Student: What are the target and the starting binder?

Tutor: The target is a thioesterase domain-containing protein from hard ticks (Ixodidae), possibly just one domain of it: MERASRFIACVFQNLPYTQSFSHKVKLISWENNRALFELKVEKEHCNLNGVLHGGMASTLVDLYTATATAPAYETDKVFFSTELKMRFLAPAKLGETILLDARVLKAGKTLAYAEMDILDKATRRLLVQGTHTMFLSDKDQPSIEAR

The binder is an antibody Fv, starting from these chains: VH: DVQLQESGPSLVKPSQTLSLTCSVTGDLISSGGWSWIRKFPGNRLEYMGYVYPSGSTDYNPSLKSRISITRDTSKNQYYLDLNSVTTEDTATYYCANEARGYWGQGTLVTVSA VL: DIVLTQSPATLSVTPGNSVSLSCRASQSIDNLLHWYQQKSHESPRLLIKAATERLSGIPSRFSGSGSGTDFTLSINSVETEDFGMYFCQQTESLNFTFGGGTKLEIK

The predicted pose of the binder on its target:
């Protein structure tokens, strides 16, 4: 838990795109190719009607399924999304807490497949189903040096 | 209307596996999560575990070494297996989506020689 | 695990009087506290969810209050059909623990 939480903080700490949520997403459990996170839905995550924005839900699926998948690969691999499919079944309202239930379905040599169910924590109702197909590439990038 | 019904043996011998089935009608089990809960003599309720829409599970830590919850979405059923039972496992067992107010009628399972 | 302590264990009341049932959590559970009624030979019945939200079909004499660690179920003008067991449950943690129950009985 602590090591996994530090990994998440390292990945998202300085990325501007994630600043509205990355420090608010909590890791609850991570084992057996499954990672469970939670997030309290706040105003910066919502559309004009006070419900979780569809784009925000898509971002959570994208980033946290990739996070759940990353331990299966060497650190010199780069993930590129090739498909992100979303099914929006019910709204998540401002002030509610959602669970992000990420599962790695297959971590192949060139393709990885993951999914996420987003649930209402209180009622356990399924709100969003997402699937994420990722292509892995060897990419020349500067090594991240220890600081 | 959503209805849940437990089925399985009412008597199990110590050291054996207690196996129950919950049949759900009126909703798809893949649309949410589902629980097993038991009530001991003396009116104490114990949450046993939960199966997610993905098929993943969370268990009461006190049962984690001997509990398994599984499902079959094609039959719209989910299952409880509790291994190595003792007389202390004698209880009324409920399948439930308690957060939505849905409970089975309960089935009494007695563990005795 | 989060422990829920219900008090009193037994509450004797004459029909028509009002009562309050207490549930105290060992740590903050925000509003993720739910109240159930269970009569003899019946399954539990969800009365109040999220501390204060009465379910459809539940009589208005039932109300819930509280947040954090201290929660109350109030029954205004108890009726004869209200006697039975009352349980609280928390869903803040993944182990959804129940309180030990309060028995509401006729005085």
């Amino acid at each position: 838990m602590e090591r996994a939480s530090r990994f998440i903080a390292c990945v998202f700490q300085n990325l501007p795109y994630t600043q509205s949520f990355s420090h608010k997403v909590k890791l609850i459990s991570w084992e057996n190719n499954r990672a469970l996170f939670e997030l309290k839905v706040e105003k910066e995550h919502c559309n004009l009607n006070g419900v979780l924005h569809g784009g925000m839900a898509s971002t959570l699926v994208d980033l946290y399924t990739a996070t759940a998948t990353a331990p299966a690969y060497e650190t010199d691999k780069v993930f590129f999304s090739t498909e992100l499919k979303m099914r929006f079944l019910a709204p998540a309202k401002l002030g509610e807490t959602i669970l992000l239930d990420a599962r790695v379905l297959k971590a192949g040599k060139t393709l990885a497949y993951a999914e996420m169910d987003i649930l209402d924590k209180a009622t356990r109702r399924l709100l969003v189903q997402g699937t994420h197909t990722m292509f892995l590439s060897d990419k020349d990038q500067p090594s991240i040096e220890a600081r | 209307d959503v209805q849940l019904q437990e089925s399985g043996p009412s008597l199990v011998k110590p050291s054996q596996t207690l196996s129950l089935t919950c049949s759900v009608t009126g909703d798809l089990i893949s649309s949410g999560g589902w629980s097993w809960i038991r009530k001991f003599p003396g009116n104490r309720l114990e949450y046993m575990g939960y199966v997610y829409p993905s098929g993943s599970t969370d268990y009461n830590p006190s049962l984690k070494s001997r509990i398994s919850i599984t499902r079959d979405t094609s039959k719209n059923q989910y299952y409880l297996d509790l291994n190595s039972v003792t007389t202390e496992d004698t209880a009324t067992y409920y399948c439930a989506n308690e957060a939505r107010g849905y409970w089975g009628q309960g089935t009494l399972v007695t563990v005795s020689a | 695990d989060i422990v829920l302590t219900q008090s009193p264990a037994t509450l004797s009341v004459t029909p028509g009087n009002s009562v309050s049932l207490s549930c105290r959590a060992s740590q903050s559970i925000d509003n993720l506290l739910h109240w159930y009624q269970q009569k003899s030979h019946e399954s539990p019945r969800l009365l109040i969810k999220a501390a204060t939200e009465r379910l459809s079909g539940i009589p208005s004499r039932f109300s819930g209050s509280g947040s954090g660690t201290d929660f109350t179920l109030s029954i205004n003008s108890v009726e004869t059909e209200d006697f039975g067991m009352y349980f609280c449950q928390q869903t803040e943690s993944l182990n959804f623990t129940f309180g030990g129950g309060t028995k509401l009985e006729i005085k």

Student: Where do they meet?

Tutor: The site spans target strands bearing Ile28, Glu31, Arg34, Arg103 and Leu119, and the loop from Lys121 to Leu126. Binder residues carry H: or L: for the heavy or light chain, target residues have no prefix, and numbering is sequential along each chain. Every structure and outcome here is computed, not measured. Each trial is compared with the baseline, the best design up to that point.

Student: What does H:S54D, in CDR-H2, do?

Tutor: It is predicted to bind far more weakly. H:Ser54 rests against Arg103 and makes a hydrogen bond to it involving backbone, whereas the variant has no reliable placement on the target. Aspartate might seem a natural partner for arginine, but Asp101 and Asp117 are also nearby and may repel it.

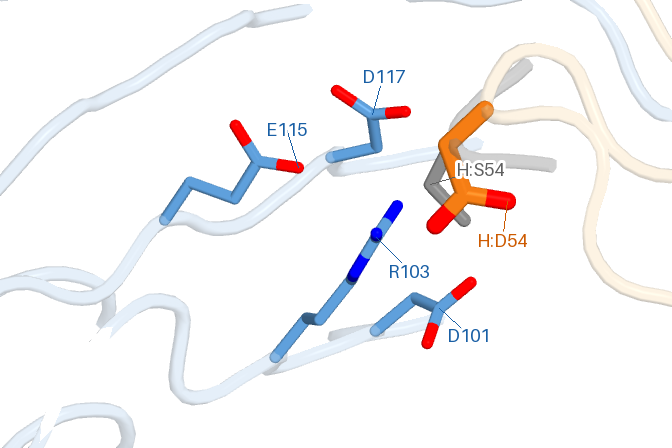
H:S54D is shown near Asp101, Arg103, Glu115 and Asp117, with the old side chain gray, the new one orange and target residues blue. These views use one predicted model apiece and draw its polar contacts as dashes; the description keeps to bonds found in a majority of the models.

Student: How about H:Y52N in CDR-H2 together with L:F96L in CDR-L3?

Tutor: Predicted binding is much weaker. In the baseline, H:Tyr52 lies against Arg34 and Leu119, and L:Phe96 against Arg124. With both rings removed, no convincing complex emerges. Smaller side chains probably cover these surfaces less well, though this trial cannot separate the two edits.

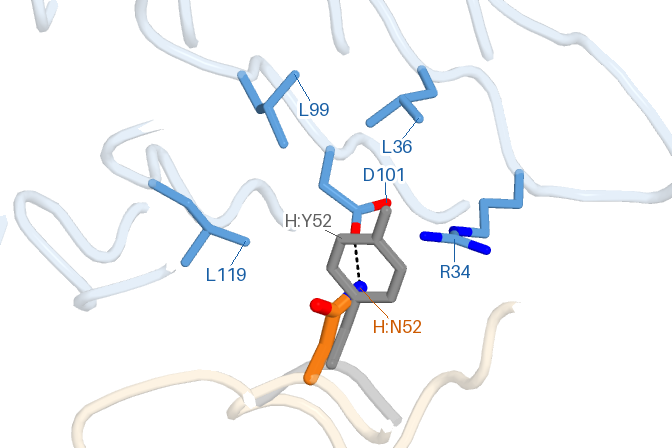
H:Y52N is shown with Arg34, Leu36, Leu99, Asp101 and Leu119.

Student: And H:D58Y, further along CDR-H2?

Tutor: That design is predicted to bind more weakly. H:Asp58 forms a salt bridge with Arg34, while the tyrosine finds no lasting contact. A new salt bridge between L:Asp30 and Lys40 apparently does not make up for the lost charge pair.

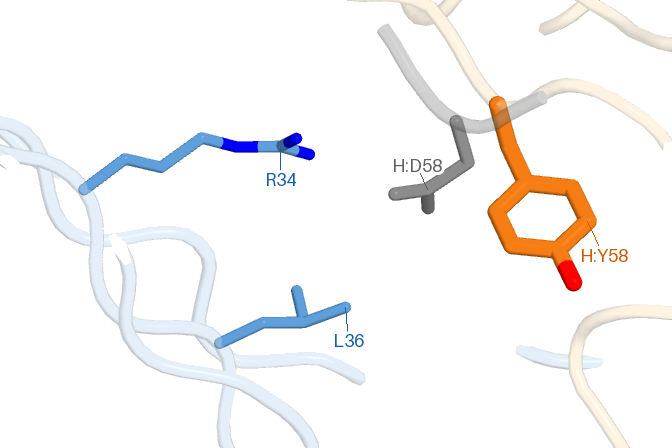
H:D58Y is shown with Arg34 and Leu36.

Student: What happens with L:F96Y?

Tutor: Predicted binding is essentially unchanged. Tyrosine sits against Arg124 as phenylalanine does. Either ring offers a flat face to arginine, and the added hydroxyl seems to contribute little, so the starting design remains the baseline.

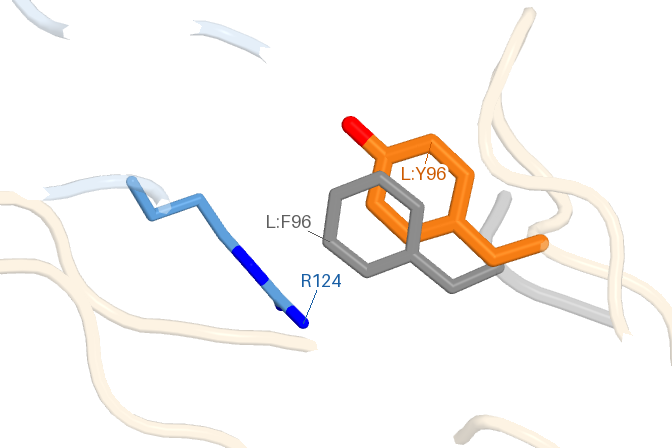
L:F96Y is shown beside Arg124.

Student: What about L:E92W, also in CDR-L3?

Tutor: It is predicted to bind much more weakly. L:Glu92 holds Lys121 through a salt bridge and a backbone hydrogen bond, although it lies close to the like-charged Glu38. With tryptophan, the binder's position becomes uncertain. Losing the salt bridge, adding bulk, or both probably outweigh any relief from that repulsion.

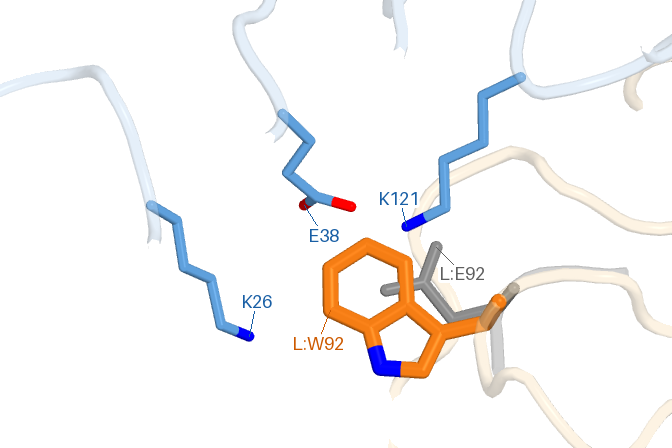
L:E92W is shown with Lys26, Glu38 and Lys121.

Student: Suppose we combine L:L32F in CDR-L1 with L:T91R in CDR-L3?

Tutor: This pair is predicted to bind more tightly. L:Leu32 leans on Lys121 alone, while the broader phenylalanine also reaches Thr97 and Ala122. L:Thr91 only grazes Lys121 and Arg124, but the long arginine makes a hydrogen bond to the backbone of Ala122.

Student: Is anything given up?

Tutor: Yes. L:Arg91 brings positive charge close to Arg124, which loses its hydrogen bonds with H:Gly33 and H:Ser35 and its salt bridge with H:Glu98. The light chain's wider hold on the loop seems to outweigh that, though neither edit can be credited alone. Both enter the baseline.

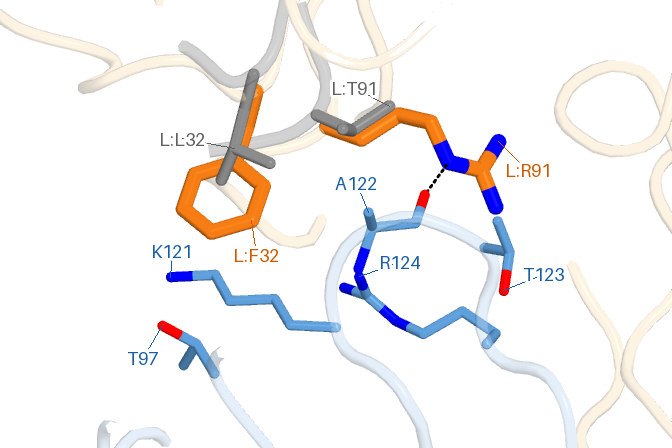
L:T91R and L:L32F are shown with Thr97, Lys121, Ala122, Thr123 and Arg124.

Student: How do H:Y52K and H:P53M fare together in CDR-H2?

Tutor: The prediction is for far weaker binding. H:Tyr52 covers Arg34 and Leu119, and H:Pro53 nestles against Leu119 and Leu126. The variant settles into no dependable binding mode. Lysine may be unwelcome beside Arg34, and replacing proline may loosen the CDR, but the effects cannot be told apart.

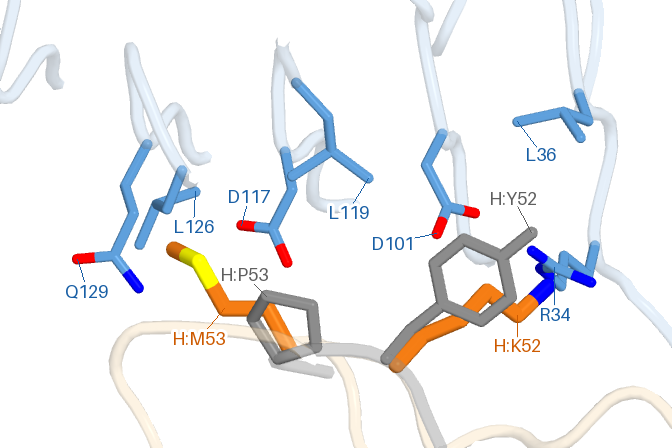
H:Y52K and H:P53M are laid onto the earlier design's pose, with Arg34, Leu36, Asp101, Asp117, Leu119, Leu126 and Gln129.

Student: What does H:S31Q do in CDR-H1?

Tutor: It leaves predicted binding about the same. H:Ser31 makes a backbone-to-backbone hydrogen bond with Leu126, whereas glutamine merely brushes that residue. The contacts do not explain why this costs so little. The baseline keeps serine.

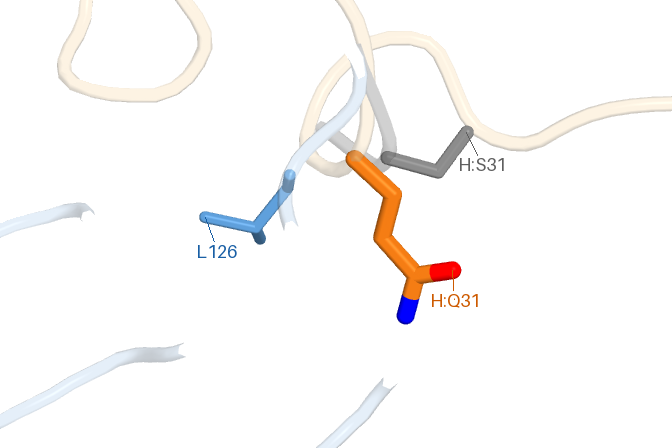
H:S31Q is shown beside Leu126.

Student: And H:P53N combined with L:R91E?

Tutor: Together they are predicted to bind far more weakly, and the complex cannot be modelled with confidence. Polar asparagine replaces the proline that fits against Leu119 and Leu126, and glutamate cannot donate the hydrogen bond that L:Arg91 gives to the Ala122 backbone. Either could be responsible. Reversing the charge near Arg124 does not rescue the pair.

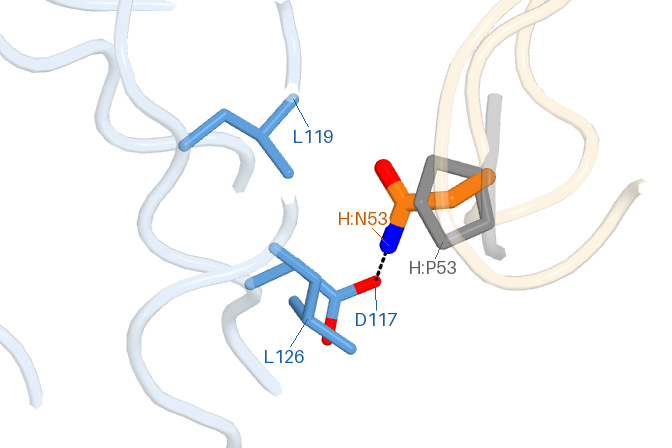
H:P53N is shown with Asp117, Leu119 and Leu126.

Student: What comes of H:Y50H, at the start of CDR-H2?

Tutor: The design is predicted to bind more tightly. H:Tyr50 presses against Arg124, while the smaller histidine makes only light contact, and the backbone hydrogen bond between H:Gly33 and Arg124 returns. Perhaps the smaller ring gives the target loop room to settle. H:His50 joins the baseline.

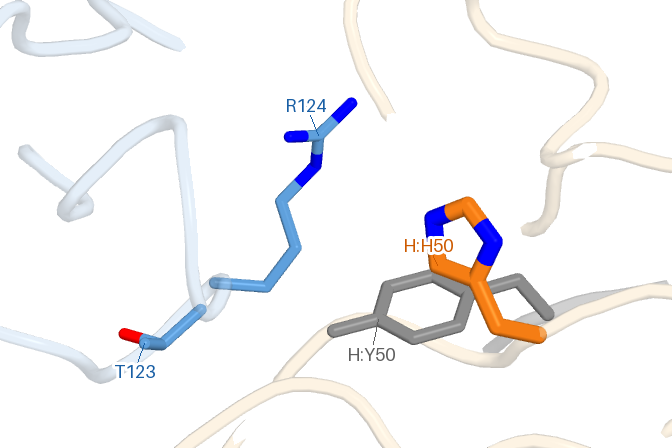
H:Y50H is shown with Thr123 and Arg124.

Student: What about L:N31K in CDR-L1 along with L:F96L?

Tutor: There is no real change in predicted binding. L:Asn31 has no persistent contact, and lysine just skims Gly95. Leucine retains little of L:Phe96's contact with Arg124. Elsewhere, H:Lys64 gains a salt bridge with Glu31, and backbone hydrogen bonds link H:Thr57 to Arg34 and L:Glu92 to Lys121. Gains and losses may cancel, and neither edit is kept.

Student: Does that say anything about the earlier trial with L:F96L?

Tutor: It points toward H:Y52N as the main trouble there, but only tentatively, because both the baseline and the accompanying edit differ.

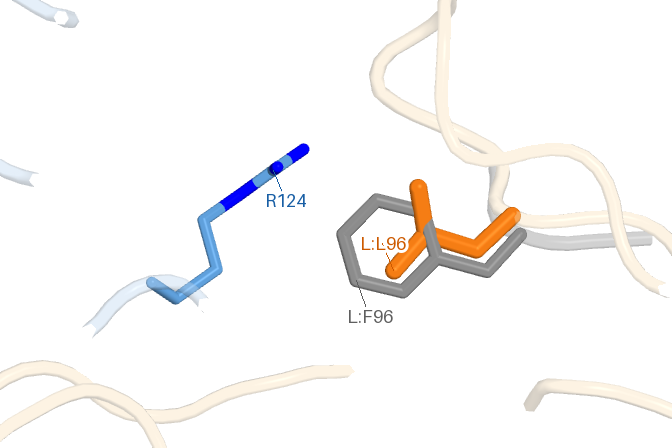
L:F96L is shown beside Arg124.

Student: How does H:S56W in CDR-H2 turn out?

Tutor: Tighter binding is predicted. H:Ser56 contacts Arg34 alone, while tryptophan spreads across both Glu31 and Arg34, and L:Glu92 gains its backbone hydrogen bond to Lys121. The design loses the H:Asp58 salt bridge with Arg34, the H:Gly33 bond to Arg124 and the contact of L:Leu94 with Leu36. A broad ring lying over long charged side chains plausibly repays those losses. H:Trp56 is carried into the baseline.

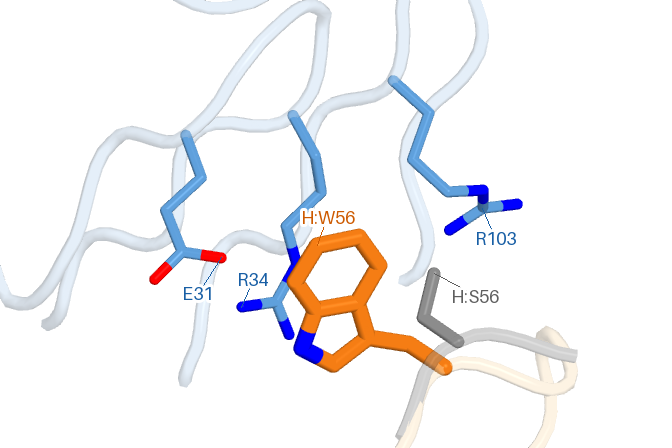
H:S56W is shown with Glu31, Arg34 and Arg103.

Student: What if H:S54E is paired with H:W56G?

Tutor: That variant is predicted to bind much more weakly, with no well-defined position on the target. Glycine removes the ring covering Glu31 and Arg34, and glutamate replaces the serine against Arg103. Both trials with an acid at H:54 fare badly, which fits repulsion from Asp101 and Asp117, though losing tryptophan could matter as much here.

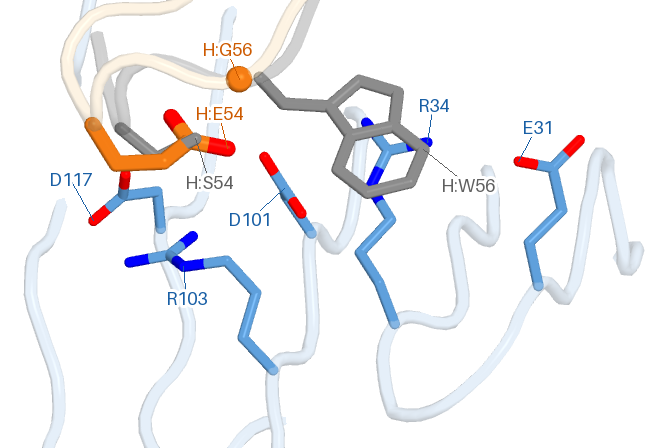
H:S54E and H:W56G are laid onto the earlier design's pose, with Glu31, Arg34, Asp101, Arg103 and Asp117.

Student: And L:R91L with L:E92Y?

Tutor: Predicted binding is weaker. Leucine loses L:Arg91's hydrogen bond to Ala122 and only grazes the loop. Tyrosine keeps the backbone bond to Lys121 but cannot form L:Glu92's salt bridge. Arg124 regains its bonds with H:Gly33, H:Ser35 and H:Glu98, while losing contact with H:Tyr52. This suggests that the light chain's polar contacts, taken together, are worth more than the restored ones.

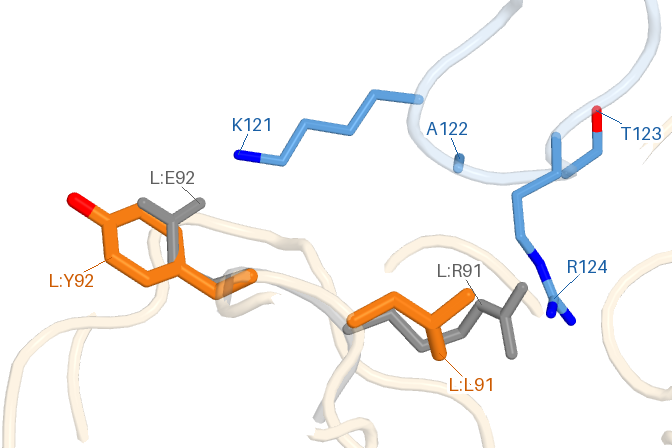
L:R91L and L:E92Y are shown with Lys121, Ala122, Thr123 and Arg124.

Student: What does H:G33Y do in CDR-H1?

Tutor: It is predicted to bind far more weakly. H:Gly33 lightly touches Thr123 and Arg124, and tyrosine makes fuller contact with both. H:Asp58 also recovers Arg34, and L:Leu94 recovers Leu36. However, H:Tyr52 leaves Arg124, H:Arg100 leaves Thr123, and L:Glu92 loses its backbone bond to Lys121. The ring may wedge the target loop out of place, though the contacts alone do not account for so large a drop.

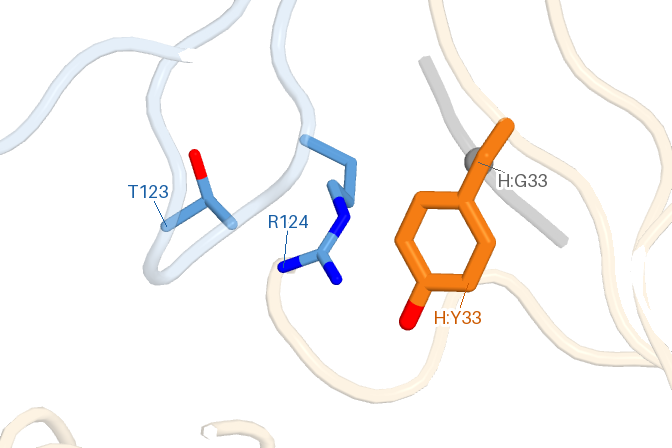
H:G33Y is shown with Thr123 and Arg124.

Student: Which design is best overall?

Tutor: The one carrying L:L32F, L:T91R, H:Y50H and H:S56W. It is predicted to bind far more tightly than the start, with a confidently modelled interface.

Its sequences are: VH: DVQLQESGPSLVKPSQTLSLTCSVTGDLISSGGWSWIRKFPGNRLEYMGHVYPSGWTDYNPSLKSRISITRDTSKNQYYLDLNSVTTEDTATYYCANEARGYWGQGTLVTVSA VL: DIVLTQSPATLSVTPGNSVSLSCRASQSIDNFLHWYQQKSHESPRLLIKAATERLSGIPSRFSGSGSGTDFTLSINSVETEDFGMYFCQQRESLNFTFGGGTKLEIK

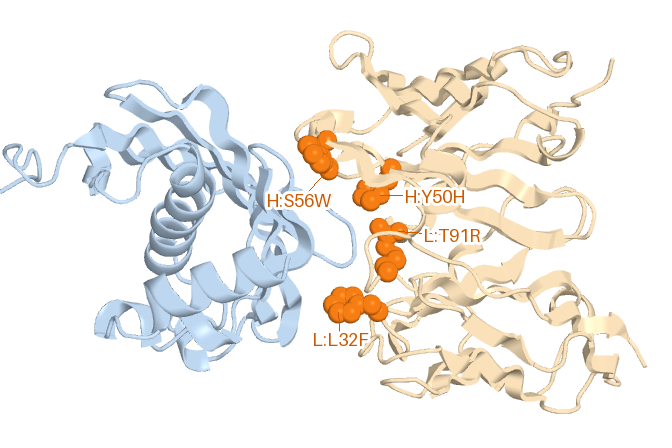
The whole final complex is shown with the target pale blue, the binder pale orange and the side chains that differ from the start as orange spheres.

Student: So what does this target want from a binder?

Tutor: The predictions favor holding the Lys121 to Leu126 loop with both chains. On the light chain, that means an acid at L:92 for Lys121, and a ring at L:32 together with arginine at L:91, which bonds to the Ala122 backbone. On the heavy chain, they favor leaving room around Arg124, with glycine at H:33 and histidine at H:50, while H:Ala99 and H:Arg100 meet Thr123.

Across the strands, they favor a large aromatic at H:56 over Glu31 and Arg34, and keeping H:Tyr52 and H:Pro53 against the patch around Leu119, with a small neutral residue at H:54. H:31 and L:96 appear more tolerant.

They disfavor acids at H:54, bulk at H:33, aromatics at L:92, and tyrosine in place of H:Asp58 where that residue pairs with Arg34. Judge each new contact by what it displaces, since the predictions reward the fit of the whole interface more than any single bond.